# Reading side-chain swaps in a minibinder for a GIY-YIG protein

The target is a GIY-YIG catalytic domain-containing protein from Sphingomonadaceae.

Target sequence: MDPSFAALVDNLPASLEKLLACLAHSGGLALATSVPARAVYLFSEGDDYLYVGRTNRLRQRYLEHCRGKHNDAPFAFKLSRHETGNLKEKGGRTRLALQDDLDFSDAFQKAKERVKSMAFRWVEVTDANEQCLFEIYATLTLKARFNDFENH

Starting minibinder: ESPLSKAIDFMRAKGFSKEEIFRALYEMGGEEFLRRALRYFAADREFFREYARENGLEEEFRRLMAEVN

The predicted pose of the binder on its target:
Amino acid sequence: MDPSFAALVDNLPASLEKLLACLAHSGGLALATSVPARAVYLFSEGDDYLYVGRTNRLRQRYLEHCRGKHNDAPFAFKLSRHETGNLKEKGGRTRLALQDDLDFSDAFQKAKERVKSMAFRWVEVTDANEQCLFEIYATLTLKARFNDFENH
Amino acid sequence: ESPLSKAIDFMRAKGFSKEEIFRALYEMGGEEFLRRALRYFAADREFFREYARENGLEEEFRRLMAEVN
């Protein structure tokens, strides 16, 4: 095994400790311009860990989650599926069909407001392989409820 | 389909080798993750047996093989 890969994997627990220890951004405010671009991030409500993601554009990605269209705000979209009974595993409609549904669109706007109110944490991760590994590690360890890797 | 199976599929799509995926899963969640990986890679169990021997994981592997069958 490549020694550099092993080092990335060995660092995952320390990165998770850093993620959970950092002071959360809250209140729906735009992120400061000084935040890192390349990061792994977490949305939570109290001790309820909801969504982990990775990005090379942290500030823009956060704005997308909070204000974006259906394709750009996948976390809010998943919250809306949950709230409206449109979970894919339970016969929920396609994203394209839901985008034109007025009741779903209302739930989606409310979900984006909810995402704005959540605690938001991040850790700078510049290596693409480390981003992938850390997103997976954090999602599975925290049992993040709305990531693609878990069913509920 | 389990969350871990989706994660393995994602790592494969990123181009990680079976050895890299096996090592990552062990470091992420120890024997529990290895157990699930062995079920996912059922056709490659002899490869993983040799990997375990080369990396000092024979006892963990032997125990897991008794459990996953």

Every structure and outcome here comes from a computer prediction, and none from a laboratory measurement.

## L3 and F10 positions: P3L and F10Y

The starting design has no reliable placement on the target, so its Pro3 and Phe10, both in helix 1, have no assignable partners. What happens with P3L and F10Y?

Prediction: Predicted affinity increases greatly, and this mutant becomes the template. Leu3 rests against target Leu140, Asp148 and Phe149. Tyr10 lies against target Cys132, Glu135, Ile136 and Phe149, hydrogen bonding to Glu135. Leucine probably offers better packing and helix formation than proline, while the new hydroxyl may anchor the ring, though neither swap can be credited alone.

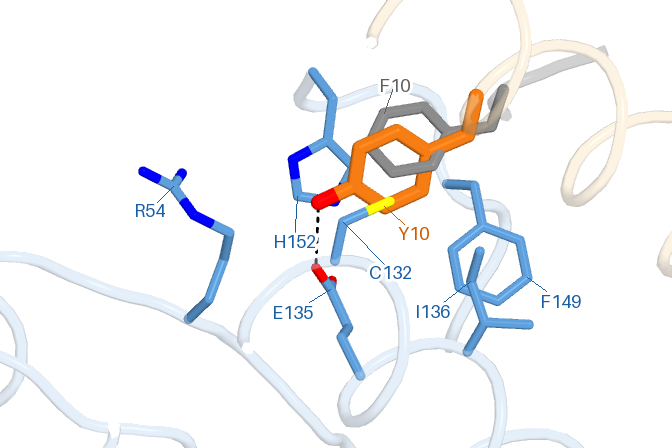
F10Y beside target Cys132, Glu135, Ile136 and Phe149, with the old side chain gray, the new one orange and target residues blue. The close-ups each come from a single predicted structure, whose polar contacts are dashed; the discussion ignores those that don't recur across predictions.

## L3Y, K6P and F16R

Binder Leu3 touches target Leu140, Asp148 and Phe149, Lys6 forms a salt bridge with target Glu150, and loop residue Phe16 meets target Phe5, Asn129, Cys132 and Leu133. How do L3Y, K6P and F16R fare?

Prediction: The combination is predicted to be strongly deleterious, and the template stays. No dependable binding mode emerges. Proline may disrupt helix 1, and arginine would bring charge into a largely nonpolar patch.

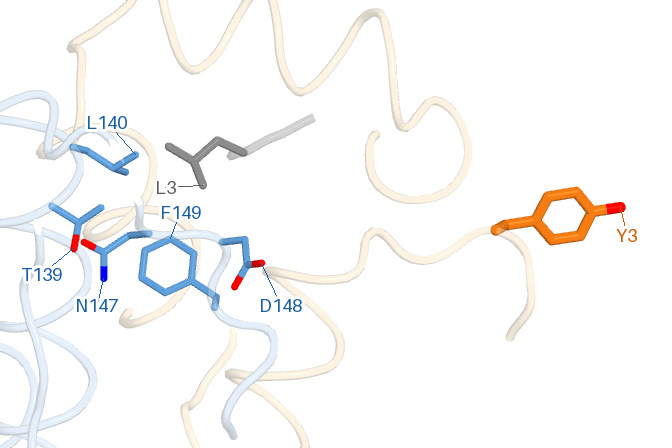
L3Y overlaid on the template's pose, near target Leu140, Asp148 and Phe149.

## Y10Q and M28L

Binder Tyr10 hydrogen bonds to target Glu135, while Met28 in helix 2 nestles among target Leu12, Leu133, Ile136 and Tyr137. What follows from Y10Q and M28L?

Prediction: Predicted affinity is much lower, so neither swap is kept. The binder's position becomes uncertain. Glutamine can hydrogen bond but probably cannot replace the ring's broad surface, and branched leucine may fit less well than flexible methionine.

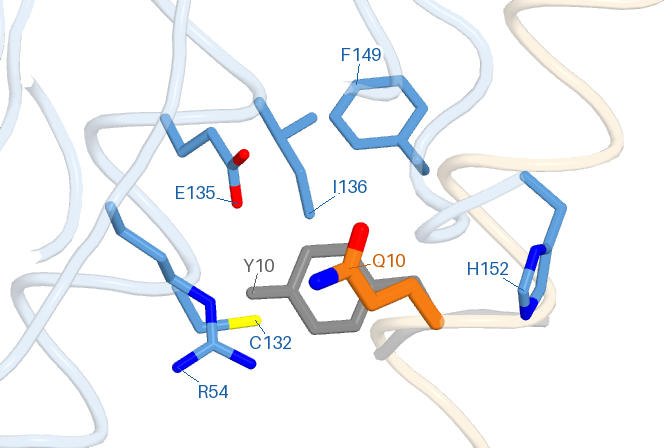
Y10Q with target Cys132, Glu135, Ile136 and Phe149.

## L4K, R23Q and E27R

Binder Leu4 grazes target Leu140. In helix 2, Arg23 touches target Met1 and pairs with Asp10, while binder Glu27 touches target Val9 and sits near that same acid. What do L4K, R23Q and E27R do?

Prediction: Predicted affinity decreases sharply, leaving the template unchanged. Arg27 takes over the bridge to target Asp10, while Lys4 and Gln23 make only glancing contact. The binder shifts, and its Lys6 loses target Phe149 and Glu150. An attractive local charge pair may thus come at a cost across the interface.

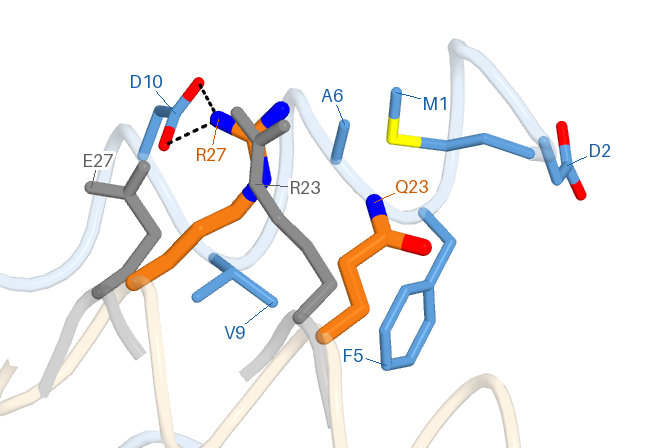
E27R and R23Q with target Met1, Val9 and Asp10.

## L3Q, Y10W and E27D

Binder Leu3 and Tyr10 both contact target Phe149, and Glu27 lies near target Val9 and Asp10. Where do L3Q, Y10W and E27D take the design?

Prediction: Predicted affinity is far lower, with no convincing complex, and the mutant is dropped. Glutamine gives up nonpolar surface, tryptophan is bulkier and lacks tyrosine's hydroxyl, and aspartate keeps a negative charge near target Asp10. Any of these could contribute.

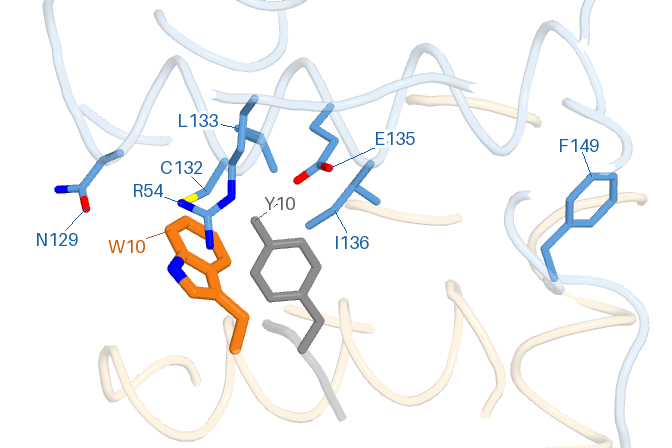
Y10W with target Cys132, Glu135, Ile136 and Phe149.

## L3F, K6N and A7I

Binder Leu3, Lys6 and Ala7 surround target Phe149, also reaching target Leu140, Glu150 and Ile136, respectively. How does this corner respond to L3F, K6N and A7I?

Prediction: Predicted affinity decreases, and the template holds. Phe3 keeps leucine's partners, Ile7 adds target Leu140, and Asn6 hydrogen bonds to the backbone of target Asp148. Losing the salt bridge to target Glu150, along with helix 2 contacts to target Met1 and Leu12, may outweigh these gains.

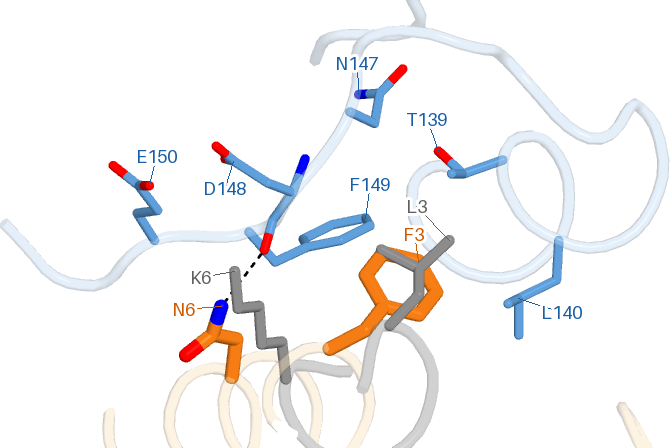
L3F and K6N with target Leu140, Asp148, Phe149 and Glu150.

## K6I and K14S

Binder Lys6 touches target Phe149 and pairs with Glu150, while binder Lys14 leans on target Ala128 and Cys132. What is the effect of K6I and K14S?

Prediction: The pair is predicted to be deleterious and is set aside. Ile6 retains target Phe149 without the salt bridge, and Ser14 only brushes target Asn129 and Cys132. Binder Tyr10 gains a hydrogen bond to target Arg54, apparently too little to offset the lost charge and reach.

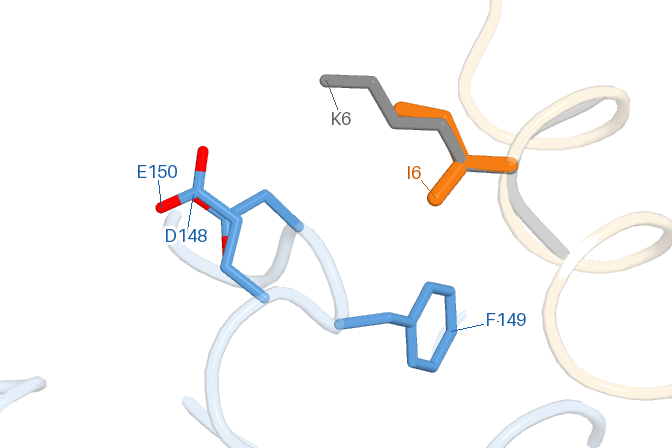
K6I with target Asp148, Phe149 and Glu150.

## Y10V, M11S and F16L

Binder Tyr10 and Met11 cover target Ile136, and Phe16 meets target Phe5 and Leu133. What comes of the smaller side chains in Y10V, M11S and F16L?

Prediction: Predicted affinity drops steeply, and the template remains. The mutant cannot be placed with confidence, plausibly because shrinking all three removes much of the packing against the target helix bearing Cys132 and Ile136.

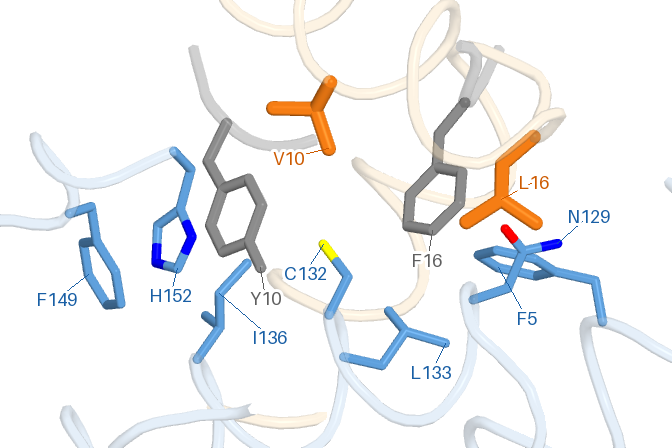
Y10V and F16L overlaid on the template's pose, near target Phe5, Cys132, Leu133 and Ile136.

## K6V and E20R

Binder Lys6 bridges to target Glu150, and Glu20 in helix 2 lies against target Met1 and Phe5. Which way do K6V and E20R move the design?

Prediction: Predicted affinity is much lower, no settled arrangement appears, and both swaps are discarded. Valine forfeits the salt bridge and suits helices poorly, which may matter. Arginine's share cannot be separated.

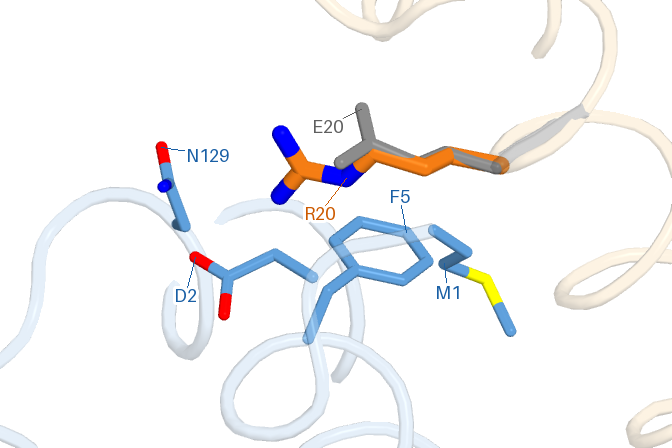
E20R overlaid on the template's pose, near target Met1, Asp2, Phe5 and Asn129.

## L3I, Y10M and F16M

Binder Leu3 touches target Leu140, while the rings of Tyr10 and Phe16 share target Cys132. What happens when L3I, Y10M and F16M supply other hydrophobic side chains?

Prediction: These swaps are predicted to be highly deleterious and are not retained. The binder has no trustworthy position. Hydrophobicity alone seems insufficient, and ring shape or the tyrosine hydroxyl may be needed too.

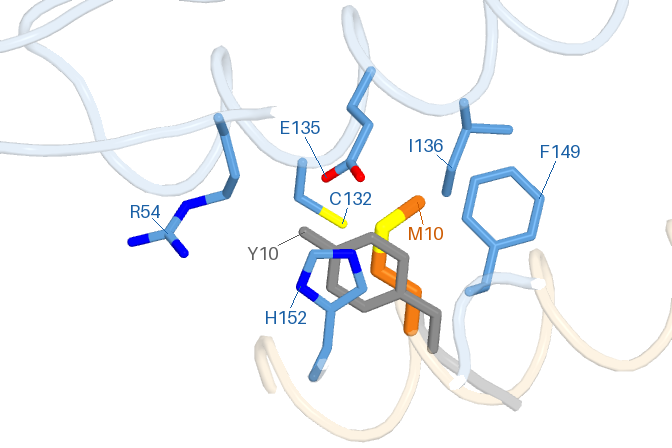
Y10M overlaid on the template's pose, near target Cys132, Glu135, Ile136 and Phe149.

## A24Y and M28F

In binder helix 2, Ala24 just reaches target Val9 and Leu133, and Met28 contacts target Leu12, Leu133, Ile136 and Tyr137. How are the rings of A24Y and M28F received?

Prediction: Predicted affinity is lower, so the template stands. Tyr24 meets target Leu12, Leu133 and Ile136 and hydrogen bonds to the target backbone. Phe28 trades target Leu133 and Ile136 for Val9 and Pro13, and binder Glu20 loses target Met1. These contacts do not clearly explain the decline, though crowding is possible.

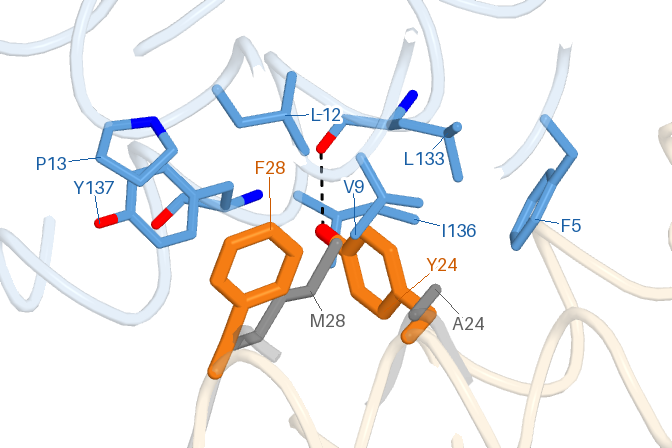
M28F and A24Y with target Val9, Leu12, Leu133, Ile136 and Tyr137.

## K6N, F16H and A24F

Binder Lys6 pairs with target Glu150, Phe16 sits against target Phe5 and Leu133, and Ala24 skims target Val9. What should we expect from K6N, F16H and A24F?

Prediction: Predicted affinity decreases greatly, and the template is retained. With no reliable complex to inspect, likely causes include the missing salt bridge, a more polar ring at position 16 and added bulk at position 24.

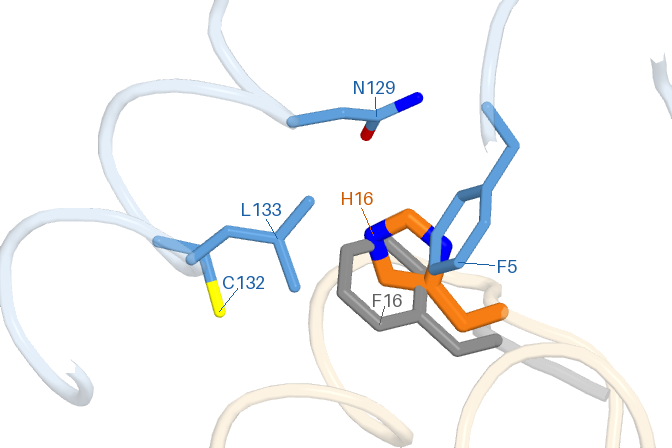
F16H overlaid on the template's pose, near target Phe5, Asn129, Cys132 and Leu133.

## E20Q, R23Y and Y51F

Binder Glu20 touches target Met1 and Phe5, Arg23 bridges to target Asp10, and Tyr51 in helix 4 has no consistent target partner. How do E20Q, R23Y and Y51F fare?

Prediction: Predicted affinity is higher, and all three enter the template. Gln20 keeps the same neighbors, Tyr23 spreads over target Met1, Ala6 and Val9, and Phe51 still makes no lasting contact. Aromatic packing may be worth more here than the salt bridge, although the other swaps could also contribute.

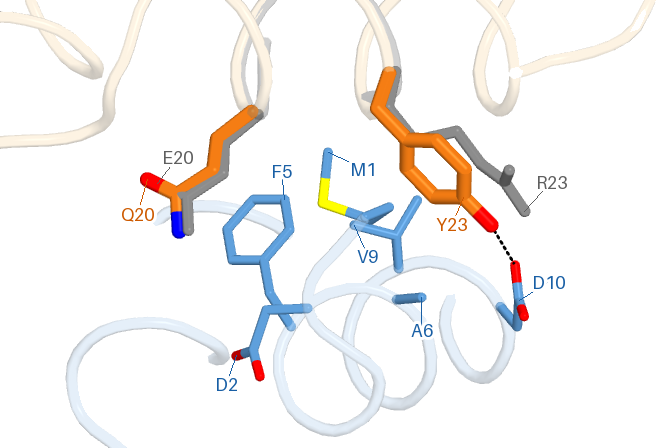
R23Y and E20Q with target Met1, Phe5, Ala6, Val9 and Asp10.

## L3F, Y23L and F33M

Binder Leu3 and helix 3 residue Phe33 both touch target Leu140, while Tyr23 covers target Met1, Ala6 and Val9. What do L3F, Y23L and F33M bring?

Prediction: The set is predicted to be strongly deleterious and is left behind. The binding mode becomes unclear. Removing rings at positions 23 and 33 may thin the packing, and phenylalanine at position 3 again accompanies a decline, without being isolated as its cause.

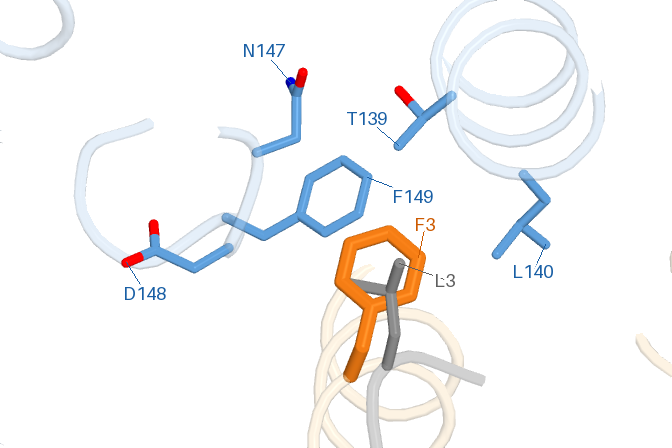
L3F with target Leu140, Asp148 and Phe149.

## K14Q, E19Y and E27A

Binder Lys14 contacts target Ala128, Asn129 and Cys132. In helix 2, Glu19 touches target Met1, and Glu27 lies by target Val9 and Asp10. What follows from K14Q, E19Y and E27A?

Prediction: The mutant is predicted to be beneficial and becomes the template. Gln14 hydrogen bonds to target Arg54 and Asn129 while keeping Cys132. Binder Tyr19 touches target Met1, which Gln20 releases, and Ala27 grazes target Val9. New hydrogen bonds and less repulsion from target Asp10 may both help.

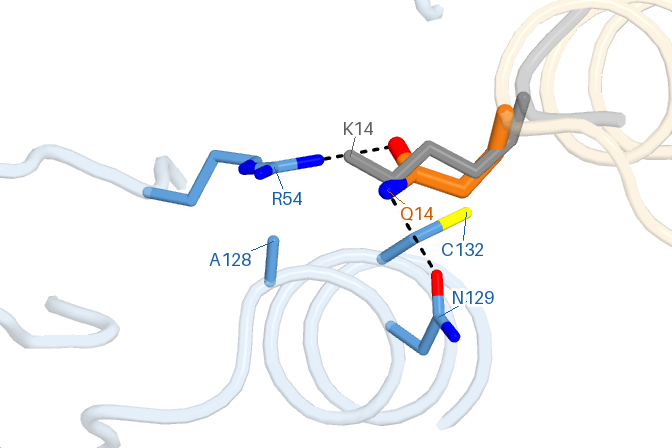
K14Q with target Arg54, Ala128, Asn129 and Cys132.

## F16M, M28Q and F33I

Binder Phe16 and Met28 share target Leu133, Met28 also reaches target Ile136 and Tyr137, and Phe33 meets target Leu140. How does this stretch respond to F16M, M28Q and F33I?

Prediction: Predicted affinity falls sharply, and the template is unchanged. No credible placement survives. Losing two rings and putting an amide against nonpolar residues probably undermines the hydrophobic center of the interface.

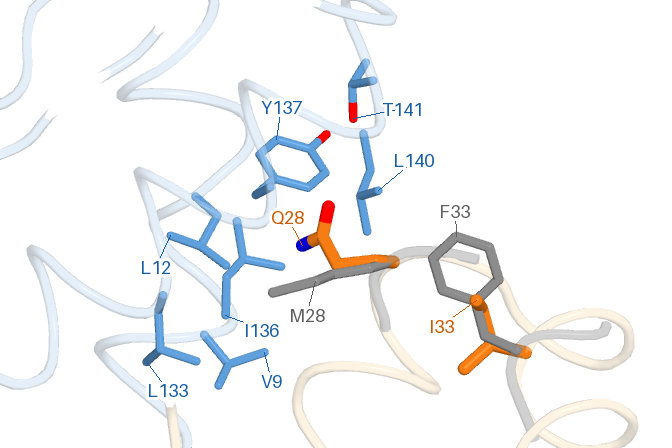
M28Q and F33I overlaid on the template's pose, near target Leu133, Ile136, Tyr137 and Leu140.

## A7L, Q20V and Y23R

Binder Ala7 sits against target Ile136 and Phe149, Gln20 against target Phe5, and Tyr23 against target Met1, Ala6 and Val9. What is the effect of A7L, Q20V and Y23R?

Prediction: Predicted affinity is far lower, the complex is poorly defined, and the swaps are dropped. Leucine may overfill alanine's space, valine may weaken helix 2, and restoring arginine presumably sacrifices the tyrosine packing.

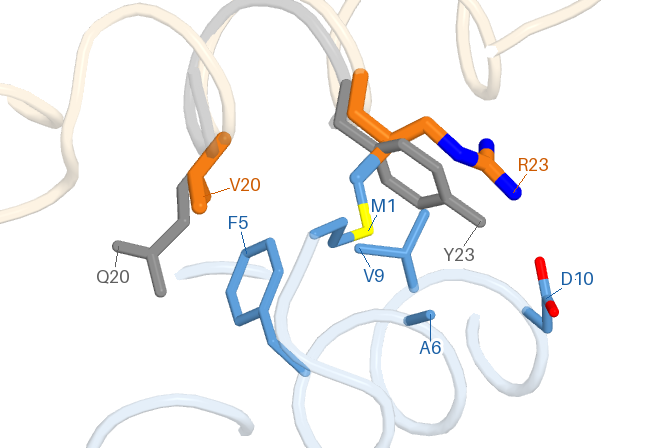
Y23R and Q20V with target Met1, Phe5, Ala6, Val9 and Asp10.

## A7R and Y10H

Binder Ala7 and Tyr10 both touch target Ile136 and Phe149, and Tyr10 now hydrogen bonds to target Arg54 as well as Glu135. Where do A7R and Y10H lead?

Prediction: Predicted affinity decreases, so the template stays. Arg7 keeps target Ile136 and forms a salt bridge with Asp148, but binder His10 merely brushes target Cys132. Binder Leu3 also loses target Leu140 and Phe149. The new charge pair seemingly cannot repay the lost packing and hydrogen bonds.

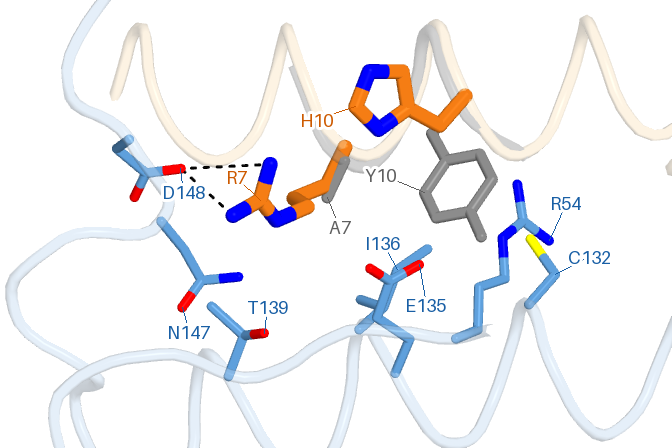
Y10H and A7R with target Arg54, Cys132, Glu135, Ile136 and Asp148.

## Q20W, Y23N and M28V

Along binder helix 2, Gln20 meets target Phe5, Tyr23 covers target Met1, Ala6 and Val9, and Met28 reaches target Leu133, Ile136 and Tyr137. What do Q20W, Y23N and M28V do?

Prediction: Predicted affinity is much lower, with no dependable docking, and the mutant is set aside. Asparagine and valine may be too short to maintain the packing, while tryptophan may be hard to accommodate.

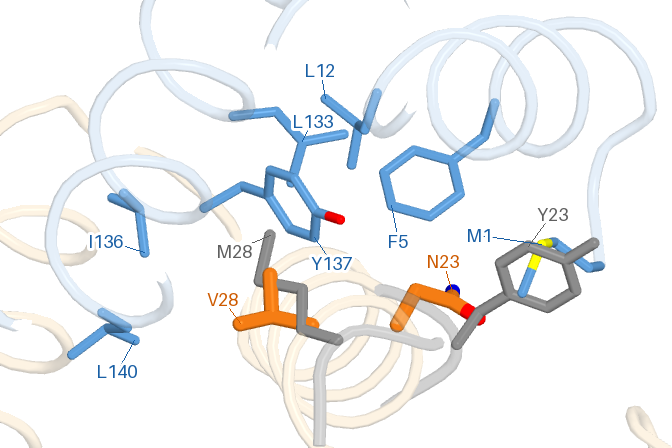
Y23N and M28V with target Met1, Phe5, Leu133, Ile136 and Tyr137.

## What this target wants from a binder

The best design carries P3L, F10Y, K14Q, E19Y, E20Q, R23Y, E27A and Y51F. Its interface is confidently modelled, and its predicted affinity is far higher than the starting design's.

Final minibinder: ESLLSKAIDYMRAQGFSKYQIFYALYAMGGEEFLRRALRYFAADREFFREFARENGLEEEFRRLMAEVN

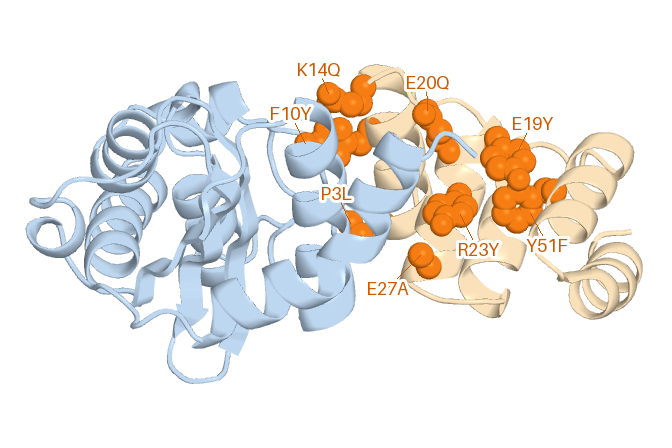
The whole final complex, with the target pale blue, the binder pale orange and side chains that differ from the start as orange spheres.

The predictions favor hydrophobic coverage of target Cys132, Leu133, Ile136, Leu140 and Phe149. The binder supplies it with Leu3, a small Ala7, flexible Met11 and Met28, and aromatic Tyr10, Phe16 and Phe33. Tyr10 appears central, combining ring packing with hydrogen bonds to target Arg54 and Glu135, and every mutant replacing it has lower predicted affinity.

Around this center, the predictions favor lysine at binder position 6 for target Glu150, glutamine at 14 for target Arg54 and Asn129, and tyrosines at 19 and 23 with glutamine at 20 against the target's N-terminal segment. Near target Asp10, they favor a small, uncharged residue at binder position 27.

They disfavor removing the rings at binder positions 16, 23 and 33, making the nonpolar center polar, enlarging positions 7 and 24, and gaining a salt bridge while established packing is lost. Because the swaps come in groups, each preference for a single position remains an inference.